# Mutations in a minibinder against Yersinia pestis Smg

Target, protein Smg from Yersinia pestis: MFDVLIYLFETYMHNEPEMLVDQDKITDDLADAGFYREDINNALNWLEVLADLQEGQKAPYLYTADPQALRIYTVEECRRLGAACRGFILFLEQIQVLQFDAREMVIDRIMALDSPEIDLEDLKWVVLMVLFNIPGYENAYKQMEELLFEVNDGYLH

Starting binder, 87 residues: PSEEEKTKERINEKFKQLFELNRKMMKNPTEKDLKRSYKVQSEVLKIKQENSKILSSTAKSFVRFMLFLERFLAGMFRREIKKLKAQ

The predicted pose of the binder on its target:
């Protein structure tokens, strides 16, 4: 699933777009690249949930958070997010890149992935994608992007 | 062509403009081209928002994902421009 998104990114960087908003063409190109159609559909569905964050449909009174409360992870969350990943999320909270709503959306999006375990690089990408899709997190997105560029300088091939 | 297809074609033309800007900036990134990139990205978002009822949920989510990729590329060019100024 997540490898579909990485493939699209790399392909987009190197090729002129032809029918980027044509769902059938995109699906066919990914299938021709060797991805199973189930994995393609799962990736597209995962992206639909992200896009819904931009719509801002959640009722504000359902969001109550103590900003100083430590997040307690479930057994399943600990399996998916190792100690390094949970520590990175805590770090992002401490520097106010992630507030309660964004943190919970990041964890929700991680738990929706098919991967049994997430590494730190995958977590960083999910954080960026969530911050891009939540209204009001434009400055946090820039901060997170700068963190990634300092660590991953020279990614472009 | 349907209204959805016409809207998709409008969006695709904007992404073609972004692709050409990215090619130009890969050779020589400039603040002028970076500002143009952000402007075209905003135009795509506006088209998507104004046509939200015409576009399918999958089309809207894919446009949003492509805008994420464009924002990330623009960030890389912004960093490169900053490095060049620091020399």
């Amino acid at each position: 699933m997540f490898d579909v998104l990485i493939y699209l990114f790399e392909t987009y960087m190197h090729n002129e777009p032809e029918m980027l908003v044509d769902q059938d063409k995109i699906t066919d190109d990914l299938a021709d690249a060797g991805f199973y159609r189930e994995d393609i559909n799962n990736a597209l569905n995962w992206l639909e949930v992200l896009a819904d964050l931009q719509e801002g449909q959640k009722a504000p009174y359902l969001y109550t958070a103590d900003p100083q409360a430590l997040r307690i992870y479930t057994v399943e969350e600990c399996r998916r997010l190792g100690a390094a990943c949970r520590g990175f999320i805590l770090f992002l909270e401490q520097i106010q890149v992630l507030q309660f709503d964004a943190r919970e959306m990041v964890i929700d999006r991680i738990m929706a992935l098919d991967s049994p375990e997430i590494d730190l690089e995958d977590l960083k990408w999910v954080v960026l994608m969530v911050l891009f899709n939540i209204p009001g997190y434009e400055n946090a997105y820039k901060q997170m992007e700068e963190l990634l560029f300092e660590v991953n300088d020279g990614y472009l091939h | 062509p349907s209204e959805e297809e016409k809207t998709k074609e409008r969006i695709n033309e904007k992404f073609k403009q972004l692709f050409e800007l990215n090619r130009k900036m890969m050779k020589n990134p400039t603040e002028k081209d970076l500002k143009r990139s952000y402007k075209v990205q905003s135009e795509v978002l506006k088209i998507k928002q104004e046509n939200s009822k015409i576009l399918s949920s999958t089309a809207k989510s894919f446009v949003r994902f492509m805008l994420f990729l464009e924002r990330f590329l623009a960030g890389m060019f912004r960093r490169e421009i900053k490095k060049l100024k620091a020399q």

The site on Smg combined a hydrophobic helical surface, including Phe9, Tyr12, Trp125 and Phe132, with a loop running from Asn15 to Val21. Acidic target residues such as Glu48 and Glu145 bordered it. The binder laid helix 3 along the hydrophobic surface and helix 1 against the loop. Every structure and binding effect described here was computed, not measured.

## Lys16Ile

With Lys16Ile in binder helix 1, predicted affinity decreased relative to the running best, at this point the starting design. The lysine had only grazed target Glu16 and Pro17, yet the variant could not be placed reliably. A positive charge near the acidic loop may have been useful even without close contact. Lys16 stayed.

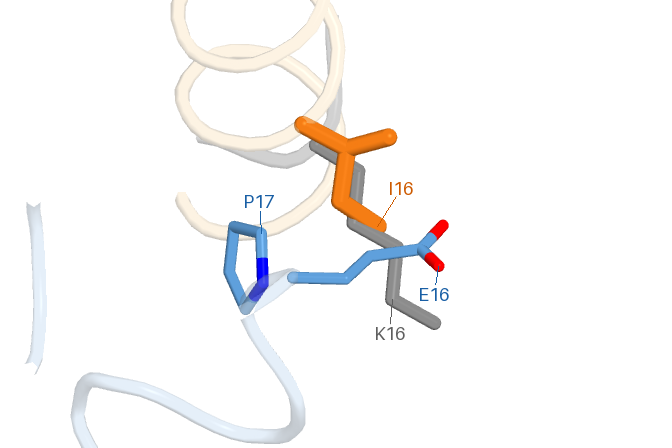
Lys16Ile beside target Glu16 and Pro17, with the old side chain gray, the new one orange and target residues blue. Each close-up shows one of several predicted models, with close polar atoms joined by dashes; the text counts only contacts that most of the models share.

## Leu21Ile

On this prediction, Leu21Ile would make binding no different. Neither side chain at this helix 1 position touched the target steadily, which probably explained the tolerance. Contacts elsewhere shifted without net benefit, and Leu21 was kept.

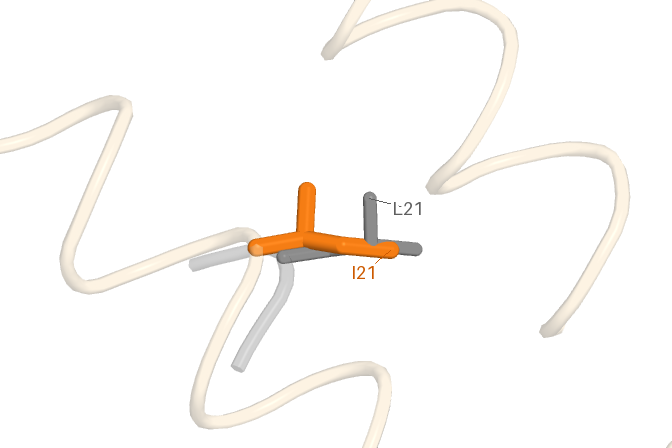
Leu21Ile, with no target residue close enough to be drawn.

## Met66Ala

Computed against the running best, Met66Ala was negative for binding. The methionine had reached from helix 3 to target Tyr12 and Leu20, bridging the helical surface and the loop. With alanine, the binder's position became uncertain, perhaps because a methyl group was too short to fill that space. The mutation was dropped.

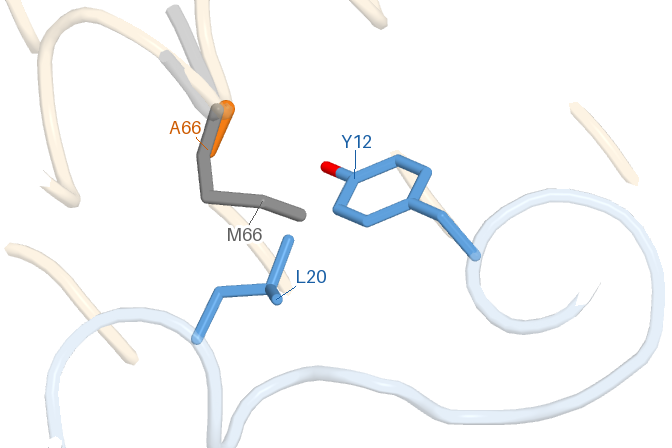
Met66Ala with target Tyr12 and Leu20.

## Phe62Val

In the Phe62Val variant, the predicted interaction with the target was weakened. The ring, on helix 3, had rested against target Leu20 and Ile26, and the variant gave no dependable model of the complex. Valine was still hydrophobic but may have lacked the reach for this patch. Phe62 remained.

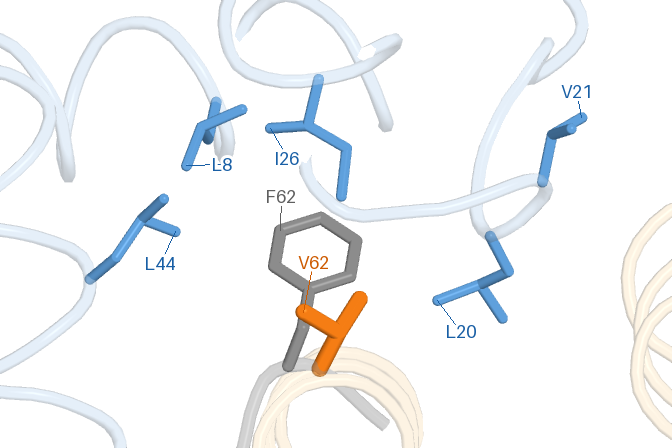
Phe62Val with target Leu8, Leu20, Val21, Ile26 and Leu44.

## Gly75Leu

With Gly75Leu on the binder, predicted affinity decreased sharply. This helix 3 glycine had lain just within reach of target Glu145 and Phe149, and the leucine variant found no convincing placement. The likely reason was crowding: the absence of a side chain may have let the helix sit close to the target. Gly75 was retained.

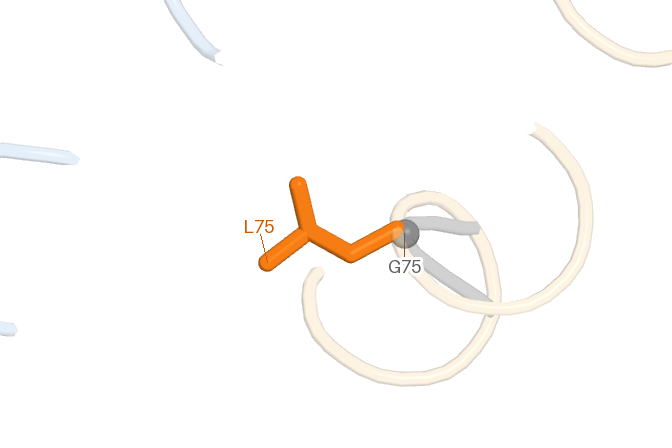
Gly75Leu, with the old binder laid onto the new pose and no target residue near enough to draw.

## Thr58Lys

On this prediction, Thr58Lys would probably make binding weaker. Early in helix 3, the threonine had hydrogen-bonded to target Gln23 and Glu48. Lysine still touched Gln23, hydrogen-bonded to target Asn45 and formed a salt bridge with Glu48. However, binder Glu5 came near the like-charged target Asp22, and binder Phe62 lost contact with target Leu20. Those costs may have outweighed the new pairing, and Thr58 stayed.

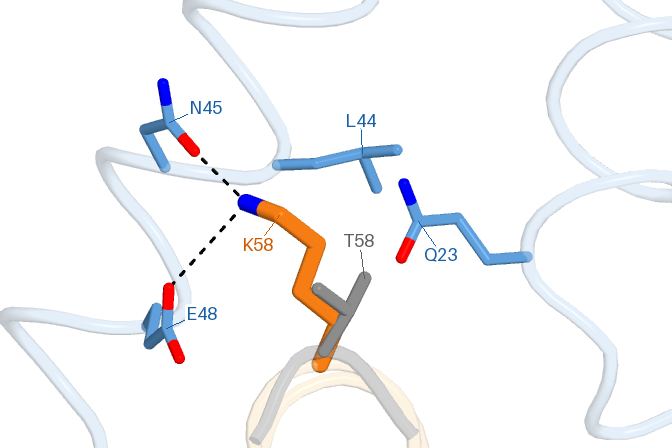
Thr58Lys with target Gln23, Leu44, Asn45 and Glu48.

## Asn12Ile

The computed outcome of Asn12Ile was negative for binding. From helix 1, the asparagine had hydrogen-bonded to the backbone of target Glu18 and Leu20. An isoleucine side chain cannot make such bonds, which plausibly explained why the variant had no well-defined position on the target. It was set aside.

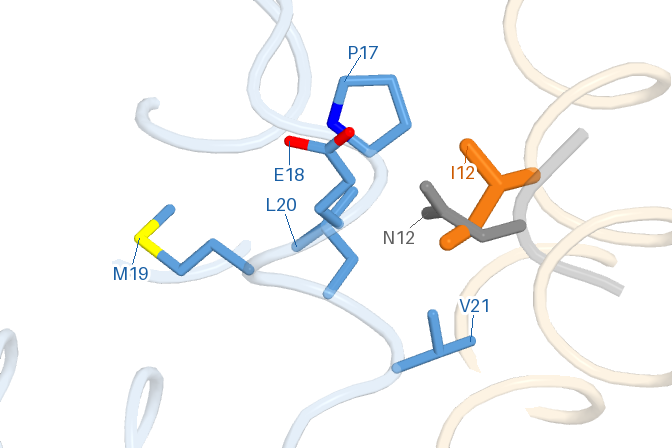
Asn12Ile with target Pro17, Glu18, Met19, Leu20 and Val21.

## Leu69Pro

In the Leu69Pro variant, the modelled interaction was weakened. The leucine had sat against target Phe9 and Tyr12, while proline yielded no trustworthy complex. Proline lacks the backbone amide hydrogen that a helix needs, so it probably distorted the middle of helix 3. The starting design remained the running best.

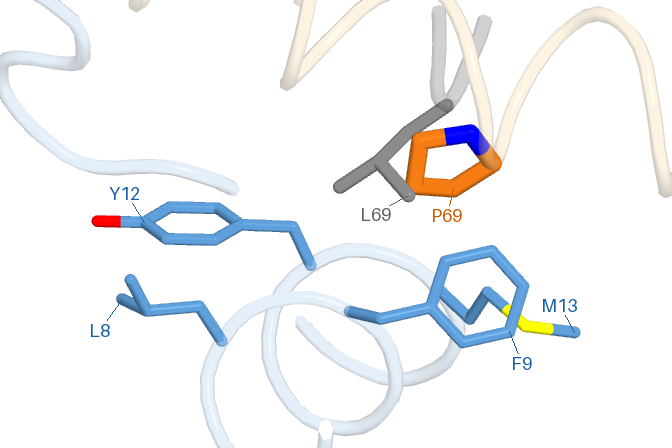
Leu69Pro with target Leu8, Phe9, Tyr12 and Met13.

## Leu69Ala

With Leu69Ala, predicted affinity increased relative to the running best. Alanine kept the contacts with target Phe9 and Tyr12. Around it, binder Phe65 and Phe68 both reached target Phe9, and Phe65 picked up target Trp125 as binder Phe72 lost it. The close approach of binder Glu20 to the like-charged target Glu16 also disappeared.

Unlike proline, alanine favors a helix, and its small size may have let the neighboring rings settle closer to the target. This variant became the running best.

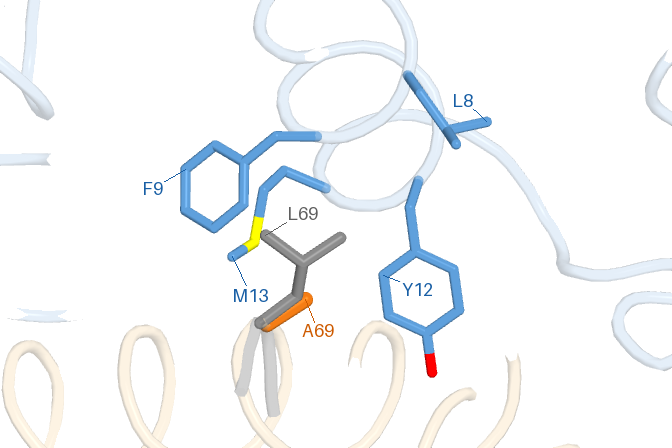
Leu69Ala with target Leu8, Phe9, Tyr12 and Met13.

## Ser57Pro

On this prediction, Ser57Pro would leave binding about the same. Both residues only brushed target Glu48. The position lay at the start of helix 3, where proline is generally easier to accommodate than in mid-helix. The mutation was not carried forward.

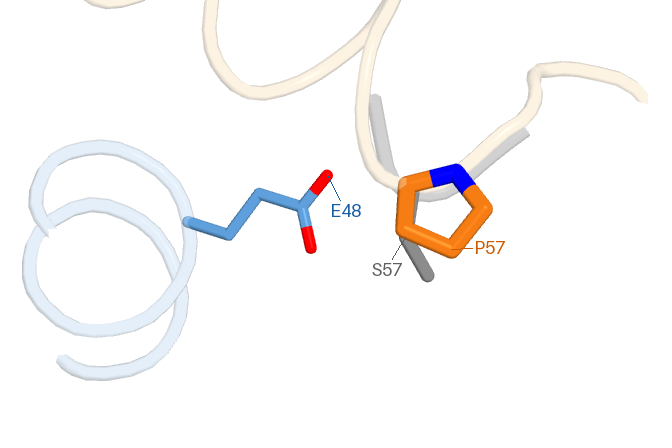
Ser57Pro with target Glu48.

## Arg64Met

Computed against the running best, Arg64Met was strongly positive for binding. The arginine, on helix 3, had leaned on target Phe132 and hydrogen-bonded to its backbone and to target Asn133. Methionine gave up those bonds, kept Phe132 and added packing against target Ala51 and Gln54. The loop contacts also rearranged, with binder Lys8 and Ile11 meeting target Leu20 and binder Asn12 meeting target Val21.

A flexible nonpolar chain seemed to suit this spot, possibly because arginine's hydrogen bonds had not repaid the cost of partly burying its charge. Arg64Met joined Leu69Ala in the running best.

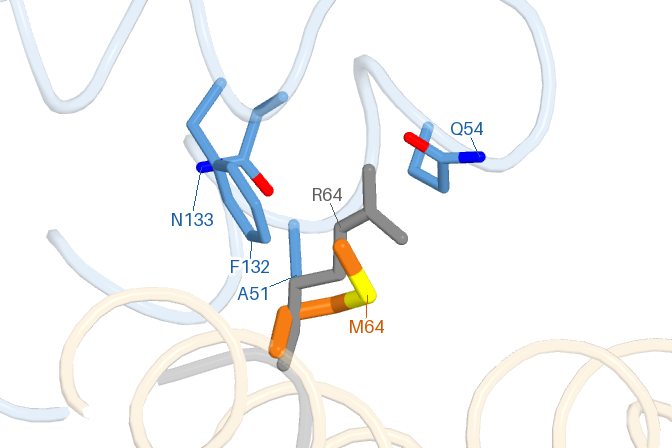
Arg64Met with target Ala51, Gln54, Phe132 and Asn133.

## Phe72Arg

In the Phe72Arg variant, the predicted interaction was preserved. The helix 3 phenylalanine had contacted target Phe9, Met13, Trp125 and Phe149. Arginine exchanged Trp125 for target Leu128, kept the others and formed a salt bridge with target Glu145. Its long aliphatic stem apparently stood in for much of the ring while its charged tip found a partner. With no net gain, Phe72 stayed.

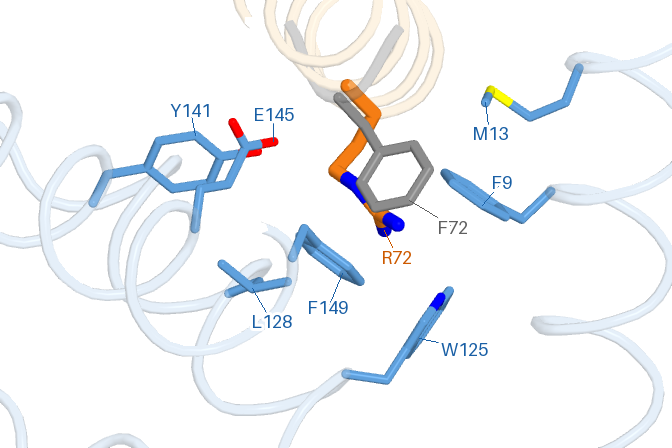
Phe72Arg with target Phe9, Met13, Trp125, Leu128, Tyr141, Glu145 and Phe149.

## Arg78Glu

With Arg78Glu, predicted affinity increased slightly. Late in helix 3, the arginine had formed a salt bridge with target Glu145. Glutamate paired with target Lys142 instead, and binder Arg71 took up Glu145. Because the target offered both charges here, the reversal may have matched them a little better. The mutation was added to the running best.

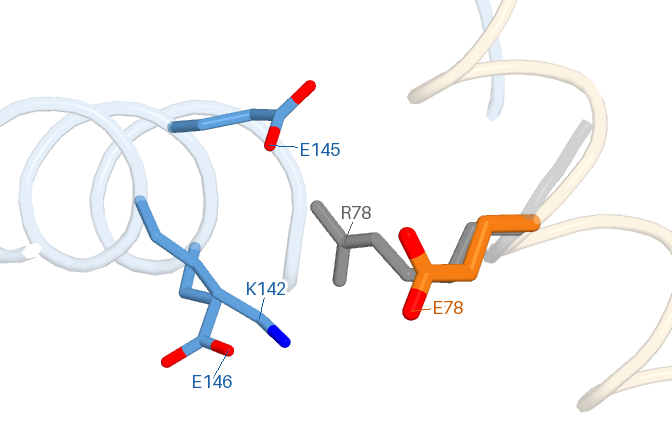
Arg78Glu with target Lys142, Glu145 and Glu146.

## Met76Tyr

On this prediction, Met76Tyr would make no real difference to binding. The helix 3 methionine had touched Tyr155 in the target's tail, whereas tyrosine held no steady contact, and binder Phe72 lost target Met13. The contact with the tail therefore seemed to contribute little. Met76 was kept.

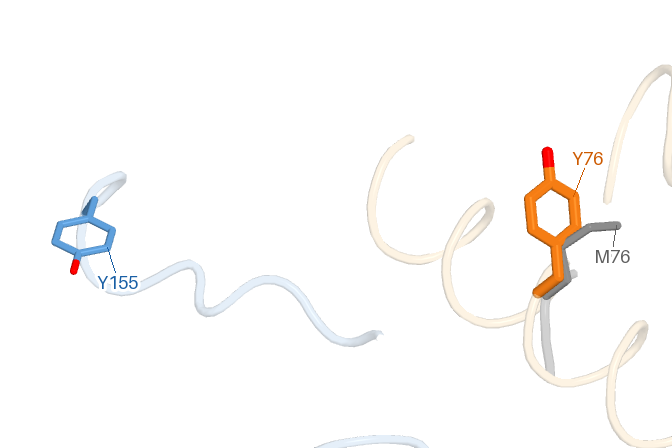
Met76Tyr with target Tyr155.

## Met66Ile

Computed against the running best, Met66Ile was flat for binding. Methionine by now touched target Tyr12, Pro17, Met19 and Leu20. Isoleucine held only Tyr12 and Met19, while binder Phe15 picked up Leu20. Together with the alanine result, this suggested a need for hydrophobic bulk more than for methionine itself, although the two were tried in different backgrounds. Met66 remained.

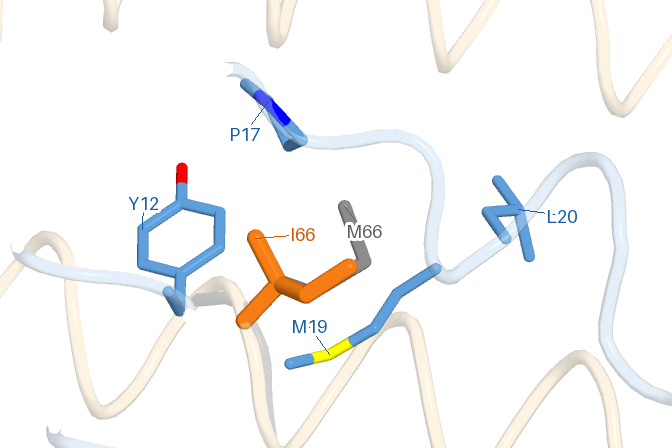
Met66Ile with target Tyr12, Pro17, Met19 and Leu20.

## Phe68Lys

In the Phe68Lys variant, the predicted interaction was greatly weakened. From the middle of helix 3, the ring had nestled among target Phe9, Trp125, Leu128, Met129, Phe132 and Tyr141. With lysine, no reliable arrangement of the two proteins emerged. Removing the ring and putting a charge into this hydrophobic pocket were probably both costly. Phe68 was retained.

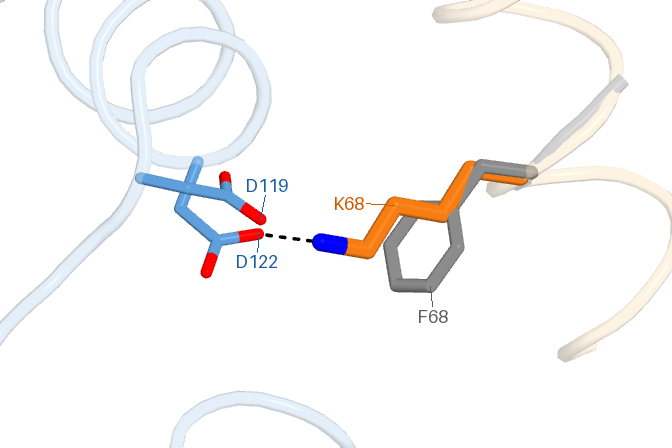
Phe68Lys, with the old binder laid onto the new pose and target Asp119 and Asp122 drawn.

## Ala59Thr

With Ala59Thr, predicted affinity roughly matched the running best. The alanine, early in helix 3, had made only glancing contact with target Leu20. Threonine hydrogen-bonded to target Gln23, and binder Lys8 gained a bond to the backbone of target Leu20. These bonds may have done little more than replace bonds to water. The mutation was not adopted.

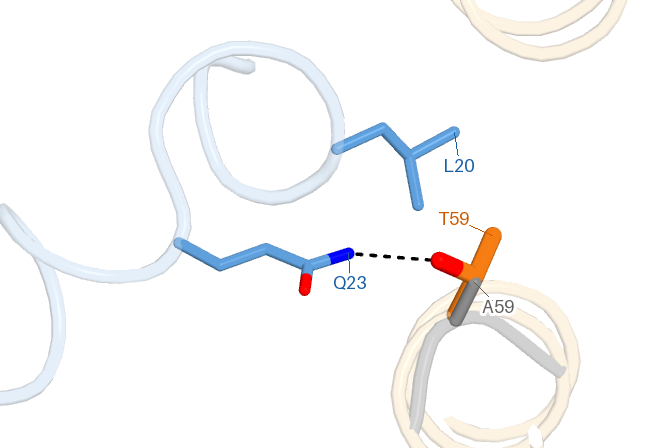
Ala59Thr with target Leu20 and Gln23.

## Phe62Ile

On this prediction, Phe62Ile would leave binding essentially unchanged. The ring had lain against target Met19, Gln23, Ile26 and Leu44. Isoleucine kept Gln23 and Ile26 and added target Val21, which binder Asn12 and Phe15 also engaged. One carbon larger than valine, it may have been just big enough, though the mutations adopted since Phe62Val could also have made the position more forgiving. Phe62 stayed.

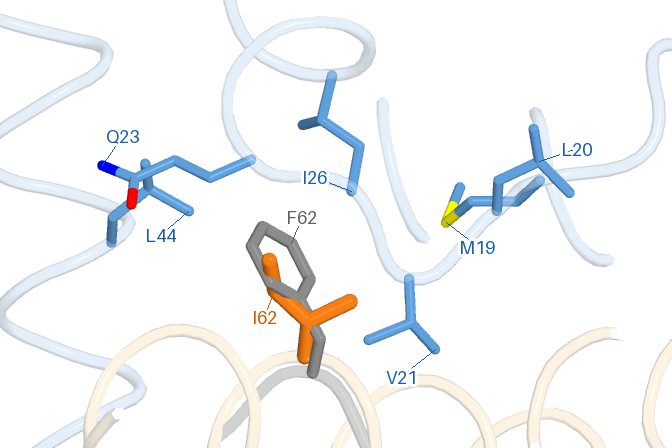
Phe62Ile with target Met19, Leu20, Val21, Gln23, Ile26 and Leu44.

## Phe77Tyr

The computed outcome of Phe77Tyr was flat for binding. Neither ring at this helix 3 position made lasting contact with the target, so the added hydroxyl presumably had little to act on. Helix 1 traded some contacts along the target loop, and the running best was unchanged.

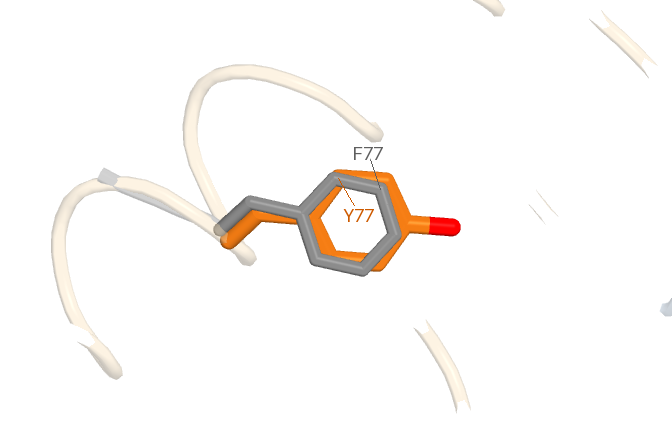
Phe77Tyr, with no target residue within drawing distance.

## The overall best design

The best design carried Arg64Met, Leu69Ala and Arg78Glu. It was predicted to bind far better than the start, and its interface was modelled with confidence.

Final binder: PSEEEKTKERINEKFKQLFELNRKMMKNPTEKDLKRSYKVQSEVLKIKQENSKILSSTAKSFVMFMLFAERFLAGMFEREIKKLKAQ

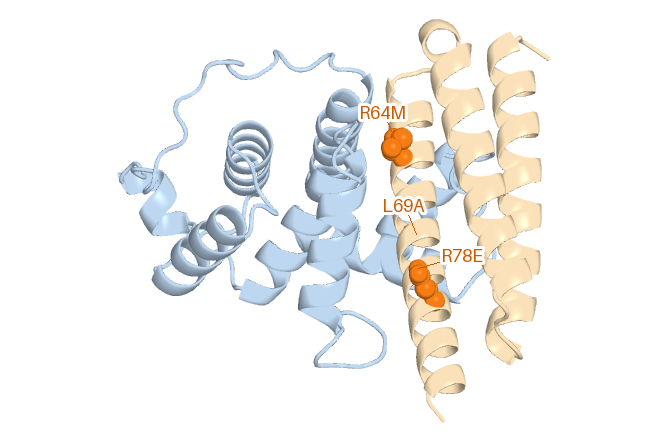
The whole final complex, with the target pale blue, the binder pale orange and the side chains that differ from the start as orange spheres.

## What Smg wants from a binder

The predictions favored an unbroken helix 3 with a hydrophobic face, centered on an aromatic Phe68 in the pocket around target Trp125 and Phe132. At binder position 64, nonpolar methionine in place of arginine gave the largest predicted gain. Positions 62 and 66 appeared to need hydrophobic bulk, with isoleucine sufficient at either in the final background. Position 72 accepted phenylalanine or an arginine able to reach target Glu145. Small residues were favored among these large ones, namely alanine at 69 and glycine at 75.

Around that core, the predictions favored binder Asn12 and Lys16 beside the target loop, and probably Thr58 near target Gln23 and Glu48. They slightly preferred glutamate at binder position 78, facing target Lys142, with binder Arg71 and Arg79 pairing with target Glu145.

The binder changes to avoid, on these predictions, were above all lysine at 68 and a bulky residue such as leucine at 75. Also disfavored were proline in the middle of helix 3, shrinking position 62 to valine or 66 to alanine, and replacing the polar residues at 12 or 16 with isoleucine.